# Editing a nanobody against a bacterial GIY-YIG protein

The starting design is a nanobody that rests against a helix and a strand of its target, a bacterial GIY-YIG domain-containing protein.

Target sequence: MSDWFCYLLRCADDTLYCGITNDLEKRLVAHNAGEGAKYTRGRTPVMLLYRENCVDKSAALKREIQIKRLPRAQKWLLCGISPQAVG

Starting nanobody: QVQLVESGGGSVQAGGSLRLSCAASGVTGKLMYMGWFRQAPGKQREFVAAIIWRDGSPYYADSVKGRFTITRDNAKNTMYLQMDSLKPEDTAVYYCNAEALPSPTRADMYWGQGTQVTVSS

Here is the predicted structure of the unmutated complex.
Amino acid sequence: MSDWFCYLLRCADDTLYCGITNDLEKRLVAHNAGEGAKYTRGRTPVMLLYRENCVDKSAALKREIQIKRLPRAQKWLLCGISPQAVG
Amino acid sequence: QVQLVESGGGSVQAGGSLRLSCAASGVTGKLMYMGWFRQAPGKQREFVAAIIWRDGSPYYADSVKGRFTITRDNAKNTMYLQMDSLKPEDTAVYYCNAEALPSPTRADMYWGQGTQVTVSS
């Protein structure tokens, strides 16, 4: 297995952020410290909802594009959460 | 079930020190990090510090760098926040949090009840 992950975060405003990383623990703390991404900087705390291991960085980047294109409801379903349960 | 219990809050004068503790119990998956957020009245909860559980790497908000030190005792599943050179703007409820990995694809985030820190001028 590679170290690369594609992941989804729940932001404090209940929006979802998709990213990739080769170190989830440090990336999560970076997001919460306001050093992760511009999008998440004003939306902390963030919570990891979903991660998947990818075969390499290229696969993680392709997967990120796929997930970002999903409607909000389908992003929640990927996390194992019914869109109706989120509201 | 994971429980986080904070202690060590209180009142001090500006320039003083406090040490917060957070003990984690019931952790059954991989503990990824522990950290501190704080919330002053009428403000959003903001990041203070965090520590990566596997290697002890610390992270700090700019507003507390050089004044606060986060450490861990891995054997006791306990995190500490040493707060020195305290200022009135540090007044807030401080919340311990943790994120753990109970399954291959999903994490859970846990919060303590909060401990009040009050810094008077």

Numbering runs sequentially along each chain, without an antibody scheme. The nanobody's CDR1, CDR2 and framework cover the target helix spanning Glu25 to Ala33, while CDR3 follows the target strand from Met47 to Arg51. All structures and binding effects here are computed, not measured.

## Design 1

Problem: Which way does p.Asp55Tyr, in CDR2, move predicted binding?

Solution: Downward. Asp55 forms a salt bridge with target Lys26, whereas tyrosine finds no steady partner. Giving up a complementary charge probably costs more than the ring returns. The starting design stays.

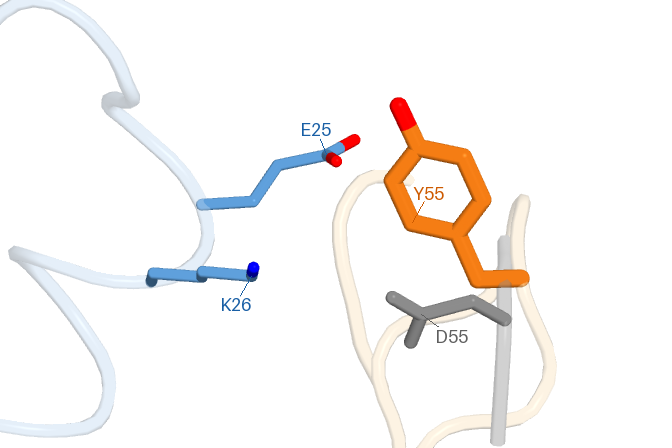
The p.Asp55Tyr edit near target Glu25 and Lys26, with the old side chain gray, the new one orange and target residues blue. Only one of the repeated predictions is pictured each time, with dashes for its possible hydrogen bonds; the description keeps to bonds found in a majority of the models.

## Design 2

Problem: The budget covers only predicted improvements. Does p.Arg106Trp, in CDR3, qualify?

Solution: It doesn't; predicted binding is about flat. Arginine only grazes the target. Tryptophan lies against target Cys79 and Gly80 and hydrogen-bonds to the Cys79 backbone, yet these added contacts bring no clear benefit. The edit is dropped.

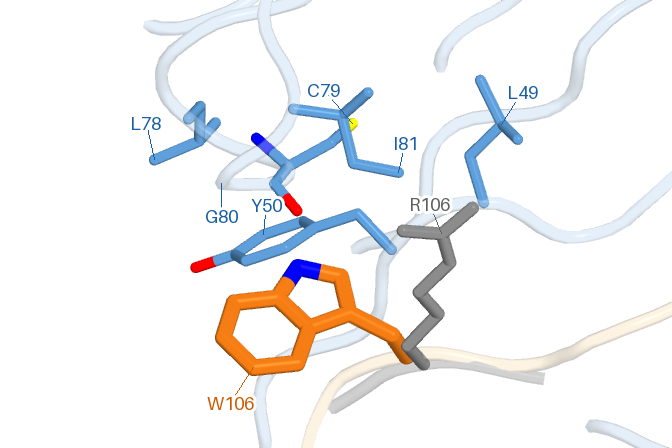
The p.Arg106Trp edit beside target Cys79, Gly80 and Ile81.

## Design 3

Problem: Could p.Ala107Pro, in CDR3, cost the nanobody some of its modelled grip?

Solution: No, the modelled grip stays much as before. Alanine rests on target Leu48, while proline just brushes Met47 and Leu49. Alanine's contact therefore seems dispensable, but the starting design remains the best so far.

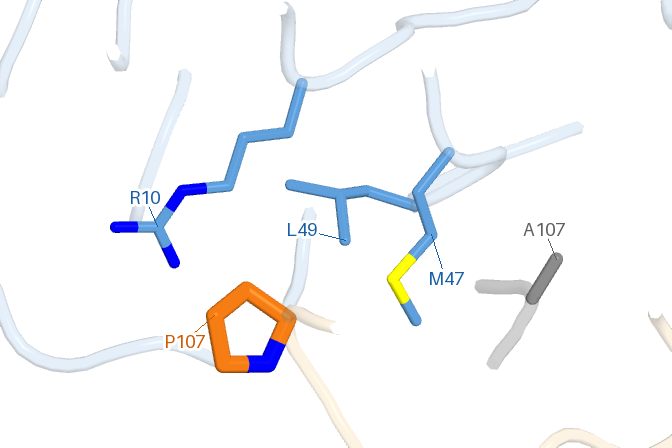
The p.Ala107Pro edit near target Met47 and Leu49, with the old binder overlaid on the new pose.

## Design 4

Problem: In which direction, if any, does p.Ala107Gly shift predicted binding?

Solution: Upward, and the edit is kept. Removing the methyl group leaves only light contact with target Met47, Leu48 and Leu49, while nanobody Glu99 now packs against Leu48. Glycine's small size and flexibility may help CDR3 settle along the strand.

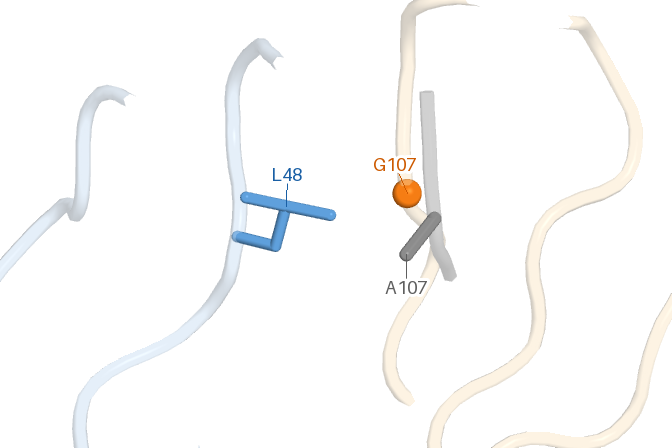
The p.Ala107Gly edit beside target Leu48.

## Design 5

Problem: If only predicted gains are funded, does p.Gly107Leu make the cut?

Solution: It doesn't; predicted binding falls sharply. Leucine reaches target Leu48, but nanobody Thr105 loses both its packing on Tyr50 and its backbone hydrogen bond with Arg51. Nanobody Tyr33 also loses its bond to Asn32. The bulkier side chain appears to unseat the loop, so glycine stays.

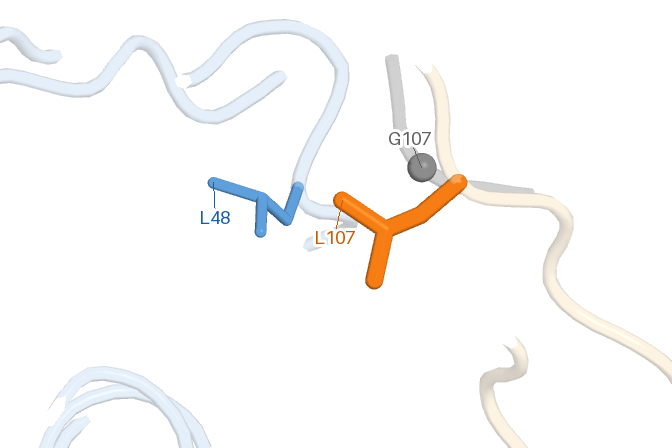
The p.Gly107Leu edit beside target Leu48.

## Design 6

Problem: Could p.Met32Phe, in CDR1, loosen the predicted grip?

Solution: Yes, the predicted grip loosens. Met32 touches target Glu25, Leu28 and Leu48, linking helix and strand. Phenylalanine trades Leu48 for Leu24, and neighbouring nanobody Tyr33 loses contact with Leu28. A flexible chain probably fits here better than a rigid ring. Methionine is retained.

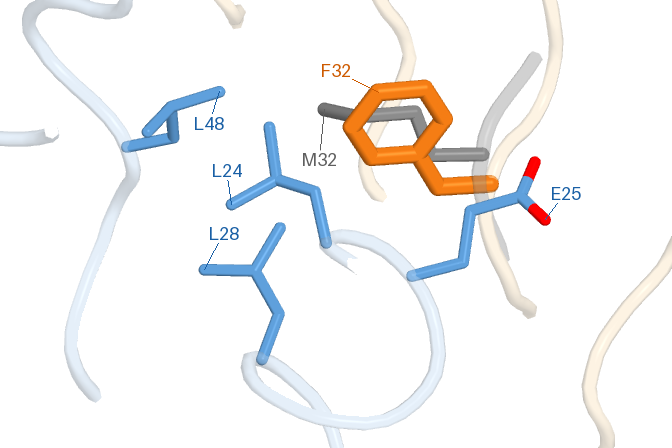
The p.Met32Phe edit among target Leu24, Glu25, Leu28 and Leu48.

## Design 7

Problem: What happens to predicted binding with p.Thr105Leu, in CDR3?

Solution: It deteriorates. Leucine keeps the backbone hydrogen bond with target Arg51 but loses threonine's packing on Tyr50. Nanobody Arg106 gains contact with Leu49, while Met32 and Glu99 both slip off Leu48. The compact threonine seems to fit the strand better, and it stays.

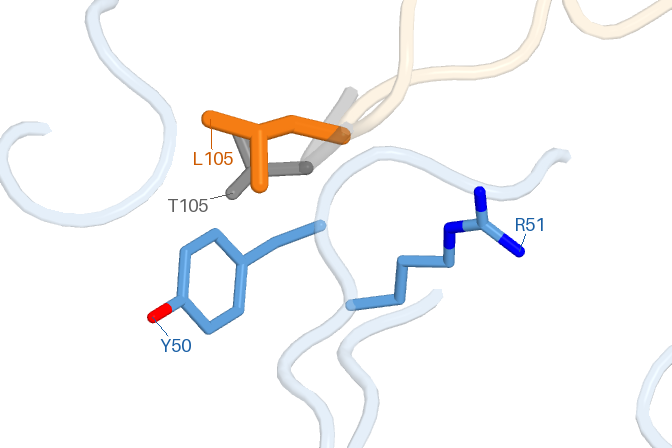
The p.Thr105Leu edit beside target Tyr50 and Arg51.

## Design 8

Problem: Does p.Glu99Gln, in CDR3, earn a place in a budget reserved for predicted improvements?

Solution: It does; predicted binding goes up. Like glutamate, glutamine packs on target Leu48 and hydrogen-bonds to its backbone, though contact with Met47 fades. Nanobody Gly107 gains a backbone hydrogen bond with Leu49, and Met32 reaches Leu24. A neutral amide is probably easier to bury here than a charge.

The gain comes even though nanobody Asp55 loses its salt bridge and Lys30 nears the like-charged target Arg51. The best design so far now carries Gln99 and Gly107.

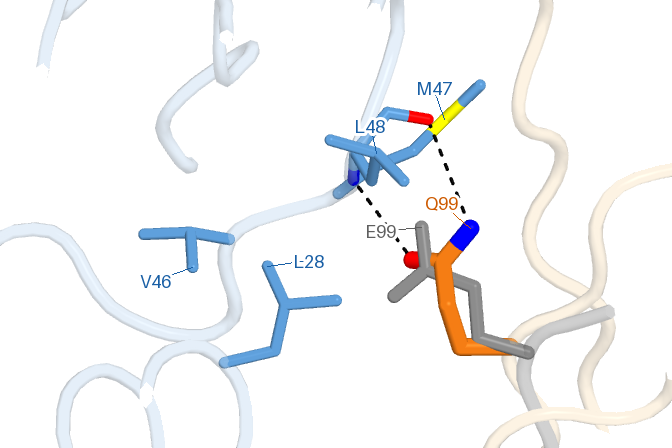
The p.Glu99Gln edit near target Leu28, Val46, Met47 and Leu48.

## Design 9

Problem: Could p.Gln99Ile together with p.Gly107Asp weaken the modelled hold?

Solution: Yes, the modelled hold weakens greatly. Isoleucine's side chain cannot hydrogen-bond to target Leu48 and only skims Leu28. Aspartate touches Met47 but forfeits the backbone bond with Leu49. Nanobody Pro104 also loses its bond to Arg51, and Thr105 leaves Tyr50. This design cannot apportion the loss between its edits, and neither is kept.

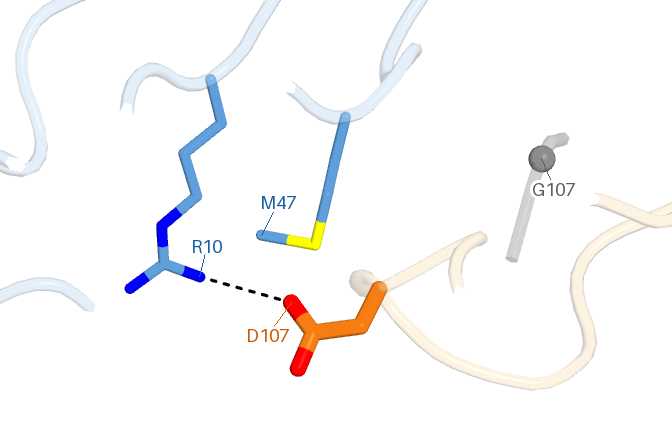
The p.Gly107Asp edit near target Arg10 and Met47, with the old binder overlaid on the new pose.

## Design 10

Problem: Which way do p.Met32His and p.Tyr33Asn, both in CDR1, take predicted binding?

Solution: Steeply downward. Histidine keeps target Leu24 and Glu25 but loses Leu28 and Leu48. Asparagine keeps Val29 but gives up tyrosine's packing on Leu28 and hydrogen bond to Asn32. The more polar pair probably covers this hydrophobic patch poorly, although the separate effects are unknown. Both edits are discarded.

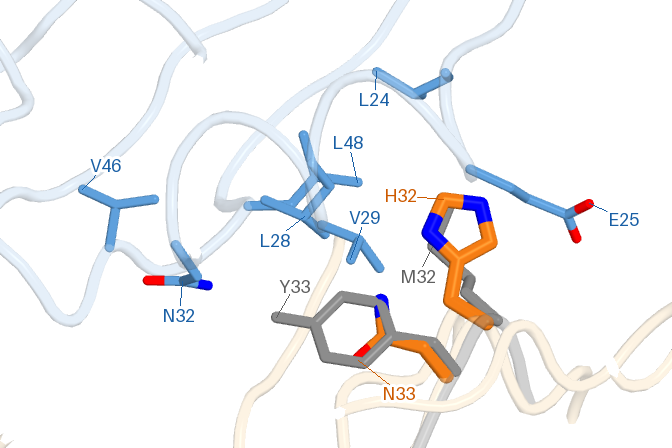
The p.Met32His and p.Tyr33Asn edits near target Leu28, Val29, Asn32 and Leu48.

## Design 11

Problem: With funds only for predicted gains, does the CDR3 pair p.Pro104Ala and p.Gly107Leu qualify?

Solution: It doesn't; predicted binding goes down. Pro104 and Gly107 make backbone hydrogen bonds with target Arg51 and Leu49 respectively, and neither replacement holds a steady contact. Nanobody Thr105 lets go of the strand too. This echoes design 5, but leaves alanine's own effect unresolved. The pair is dropped.

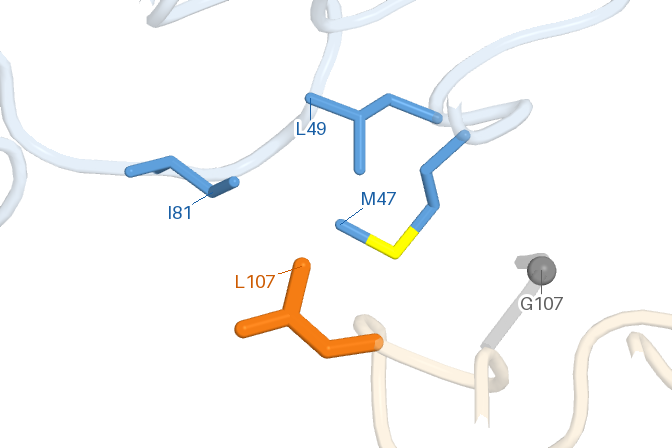
The p.Gly107Leu edit near target Met47, Leu49 and Ile81, with the old binder overlaid on the new pose.

## Design 12

Problem: Could p.Gly107Trp cost some of the predicted grip?

Solution: Yes, a great deal of the predicted grip goes. Tryptophan presses against target Met47 and Leu49, but the backbone bond with Leu49 disappears. So do the bonds from nanobody Pro104 to Arg51 and Tyr33 to Asn32. The large ring apparently gains its contacts by disturbing the wider fit. Glycine stays.

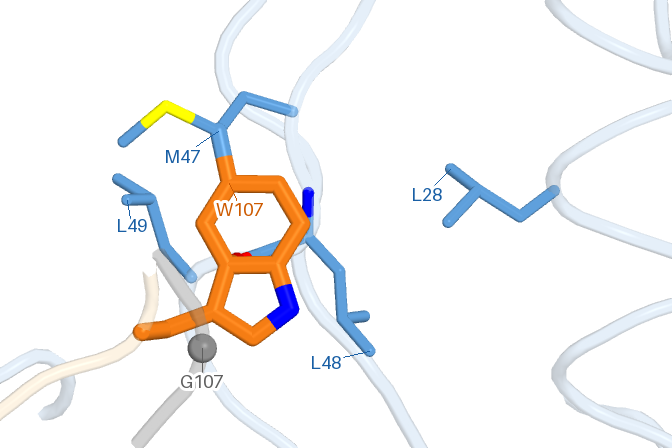
The p.Gly107Trp edit among target Leu28, Met47, Leu48 and Leu49.

## Design 13

Problem: How does predicted binding respond to p.Gly107Asp alone?

Solution: It drops steeply. Aspartate scarcely reaches target Met47 and loses the backbone bond with Leu49, while nanobody Pro104 and Thr105 lose their contacts with Arg51 and Tyr50 respectively. This edit could thus account for design 9 by itself. A charged group seems ill-suited to this close approach, and it is not kept.

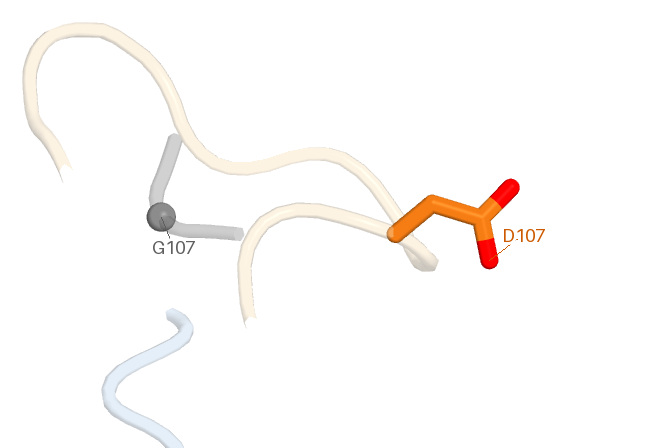
The p.Gly107Asp edit, with the old binder overlaid on the new pose and no target residue near enough to draw.

## Design 14

Problem: Only predicted improvements can be afforded. Is p.Arg106Gly one?

Solution: No; predicted binding is roughly level. Arginine here touches target Ile81, whereas glycine merely grazes Leu49. Nanobody Pro104 loses its bond to Arg51, while Asp55 regains its salt bridge with Lys26. With tryptophan also neutral, side-chain size seems to matter little here. Arginine stays.

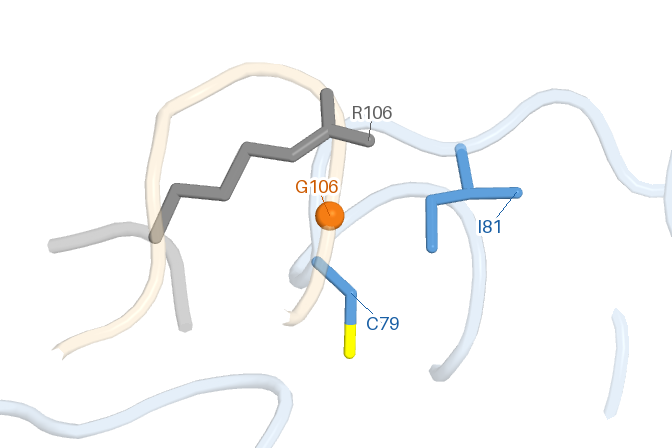
The p.Arg106Gly edit near target Cys79 and Ile81, with the old binder overlaid on the new pose.

## Design 15

Problem: Could p.Lys30Asn, in CDR1, slacken the modelled grip?

Solution: No, the modelled grip is about the same. Lysine forms a salt bridge with target Glu25 but also sits near the positive Arg51. Asparagine has no lasting contact, so losing an attraction and a repulsion may roughly cancel. The best design so far is unchanged.

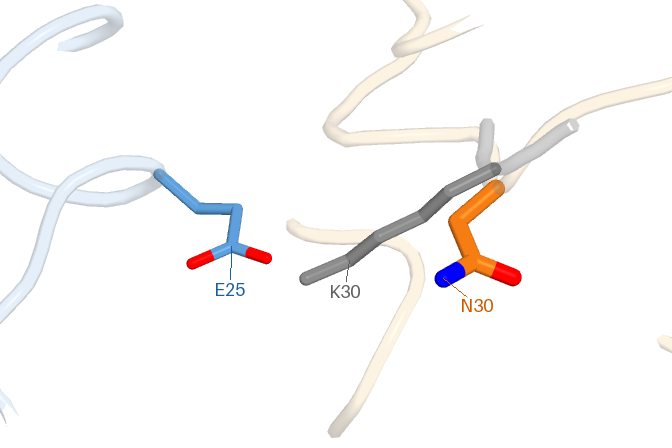
The p.Lys30Asn edit near target Glu25.

## Design 16

Problem: In which direction do p.Pro102Ile and p.Asp108Lys, both in CDR3, move predicted binding?

Solution: Upward, and both are kept. Position 102 has no steady target contact before or after, and position 108 only brushes the strand either way. Elsewhere, nanobody Gln99 gains packing on target Leu28 and Arg54 on Glu25, while Lys30 no longer crowds Arg51. Similar shifts accompany designs that do not improve, so the contacts do not explain the gain, and neither edit can be credited alone.

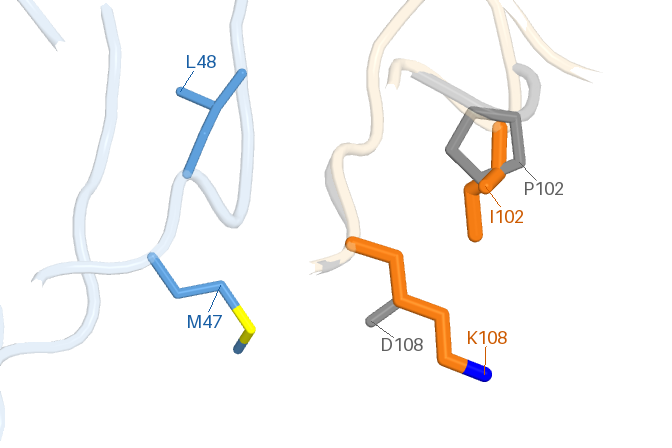
The p.Pro102Ile and p.Asp108Lys edits, with target Met47 and Leu48.

## Design 17

Problem: Would the CDR3 pair p.Leu101Phe and p.Gly107Leu qualify as a predicted improvement?

Solution: It wouldn't; predicted binding falls a long way. Phenylalanine packs on target Arg51 as Leu101 does. Leu107 touches Leu48 but loses the backbone bond with Leu49. Nanobody Met32 comes away from Leu28 and Leu48, and Thr105 from Tyr50. Design 5 makes Leu107 the likelier cause, though phenylalanine is untested alone. Neither is kept.

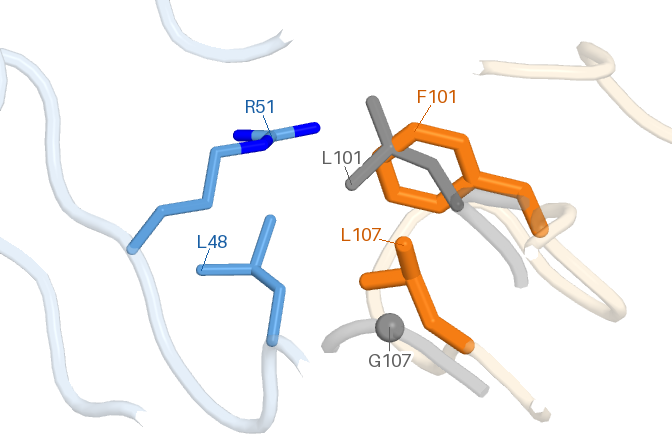
The p.Leu101Phe and p.Gly107Leu edits beside target Leu48 and Arg51.

## What the target asks of a binder

The best overall is design 16, carrying p.Glu99Gln, p.Pro102Ile, p.Ala107Gly and p.Asp108Lys. It is predicted to bind far better than the start, with a confidently modelled interface.

Final nanobody: QVQLVESGGGSVQAGGSLRLSCAASGVTGKLMYMGWFRQAPGKQREFVAAIIWRDGSPYYADSVKGRFTITRDNAKNTMYLQMDSLKPEDTAVYYCNAQALISPTRGKMYWGQGTQVTVSS

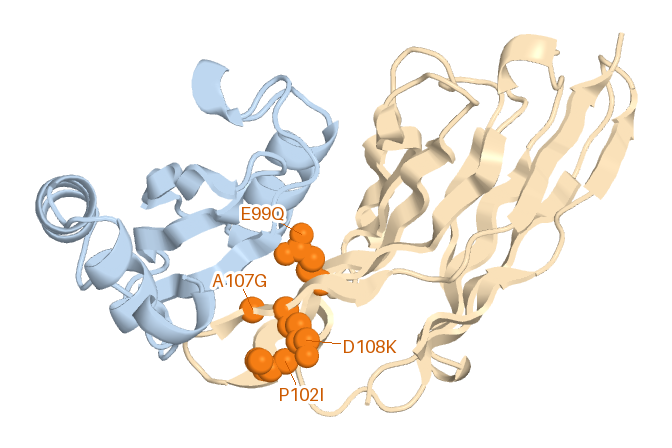
The final complex, with the target pale blue, the binder pale orange and the changed side chains as orange spheres.

Along the target strand, the predictions favor close backbone pairing. Nanobody Gly107 bonds with Leu49, Pro104 and Thr105 bond with Arg51, and the compact Thr105 also packs on Tyr50. Position 99 does better with a neutral amide than an acid, with glutamine bonding to the backbones of target Val46 and Leu48.

Over the helix, the predictions favor flexible, hydrophobic Met32 against target Leu28 and the strand's Leu48, alongside aromatic Tyr33 on Leu28, Val29 and Asn32. Nanobody Asp55 complements target Lys26. Arg54 pairs with target Asp23 and Glu25, and Phe37, Phe47 and Ile52 add packing, but these four are untested. Positions 30 and 106 tolerate the substitutions tried, and Ile102 and Lys108 are supported only as a pair.

The predictions disfavor phenylalanine at 32, the His32 and Asn33 pair, tyrosine at 55 and leucine at 105. Above all, they disfavor leucine, tryptophan or aspartate at 107, where having no side chain appears to serve the loop best.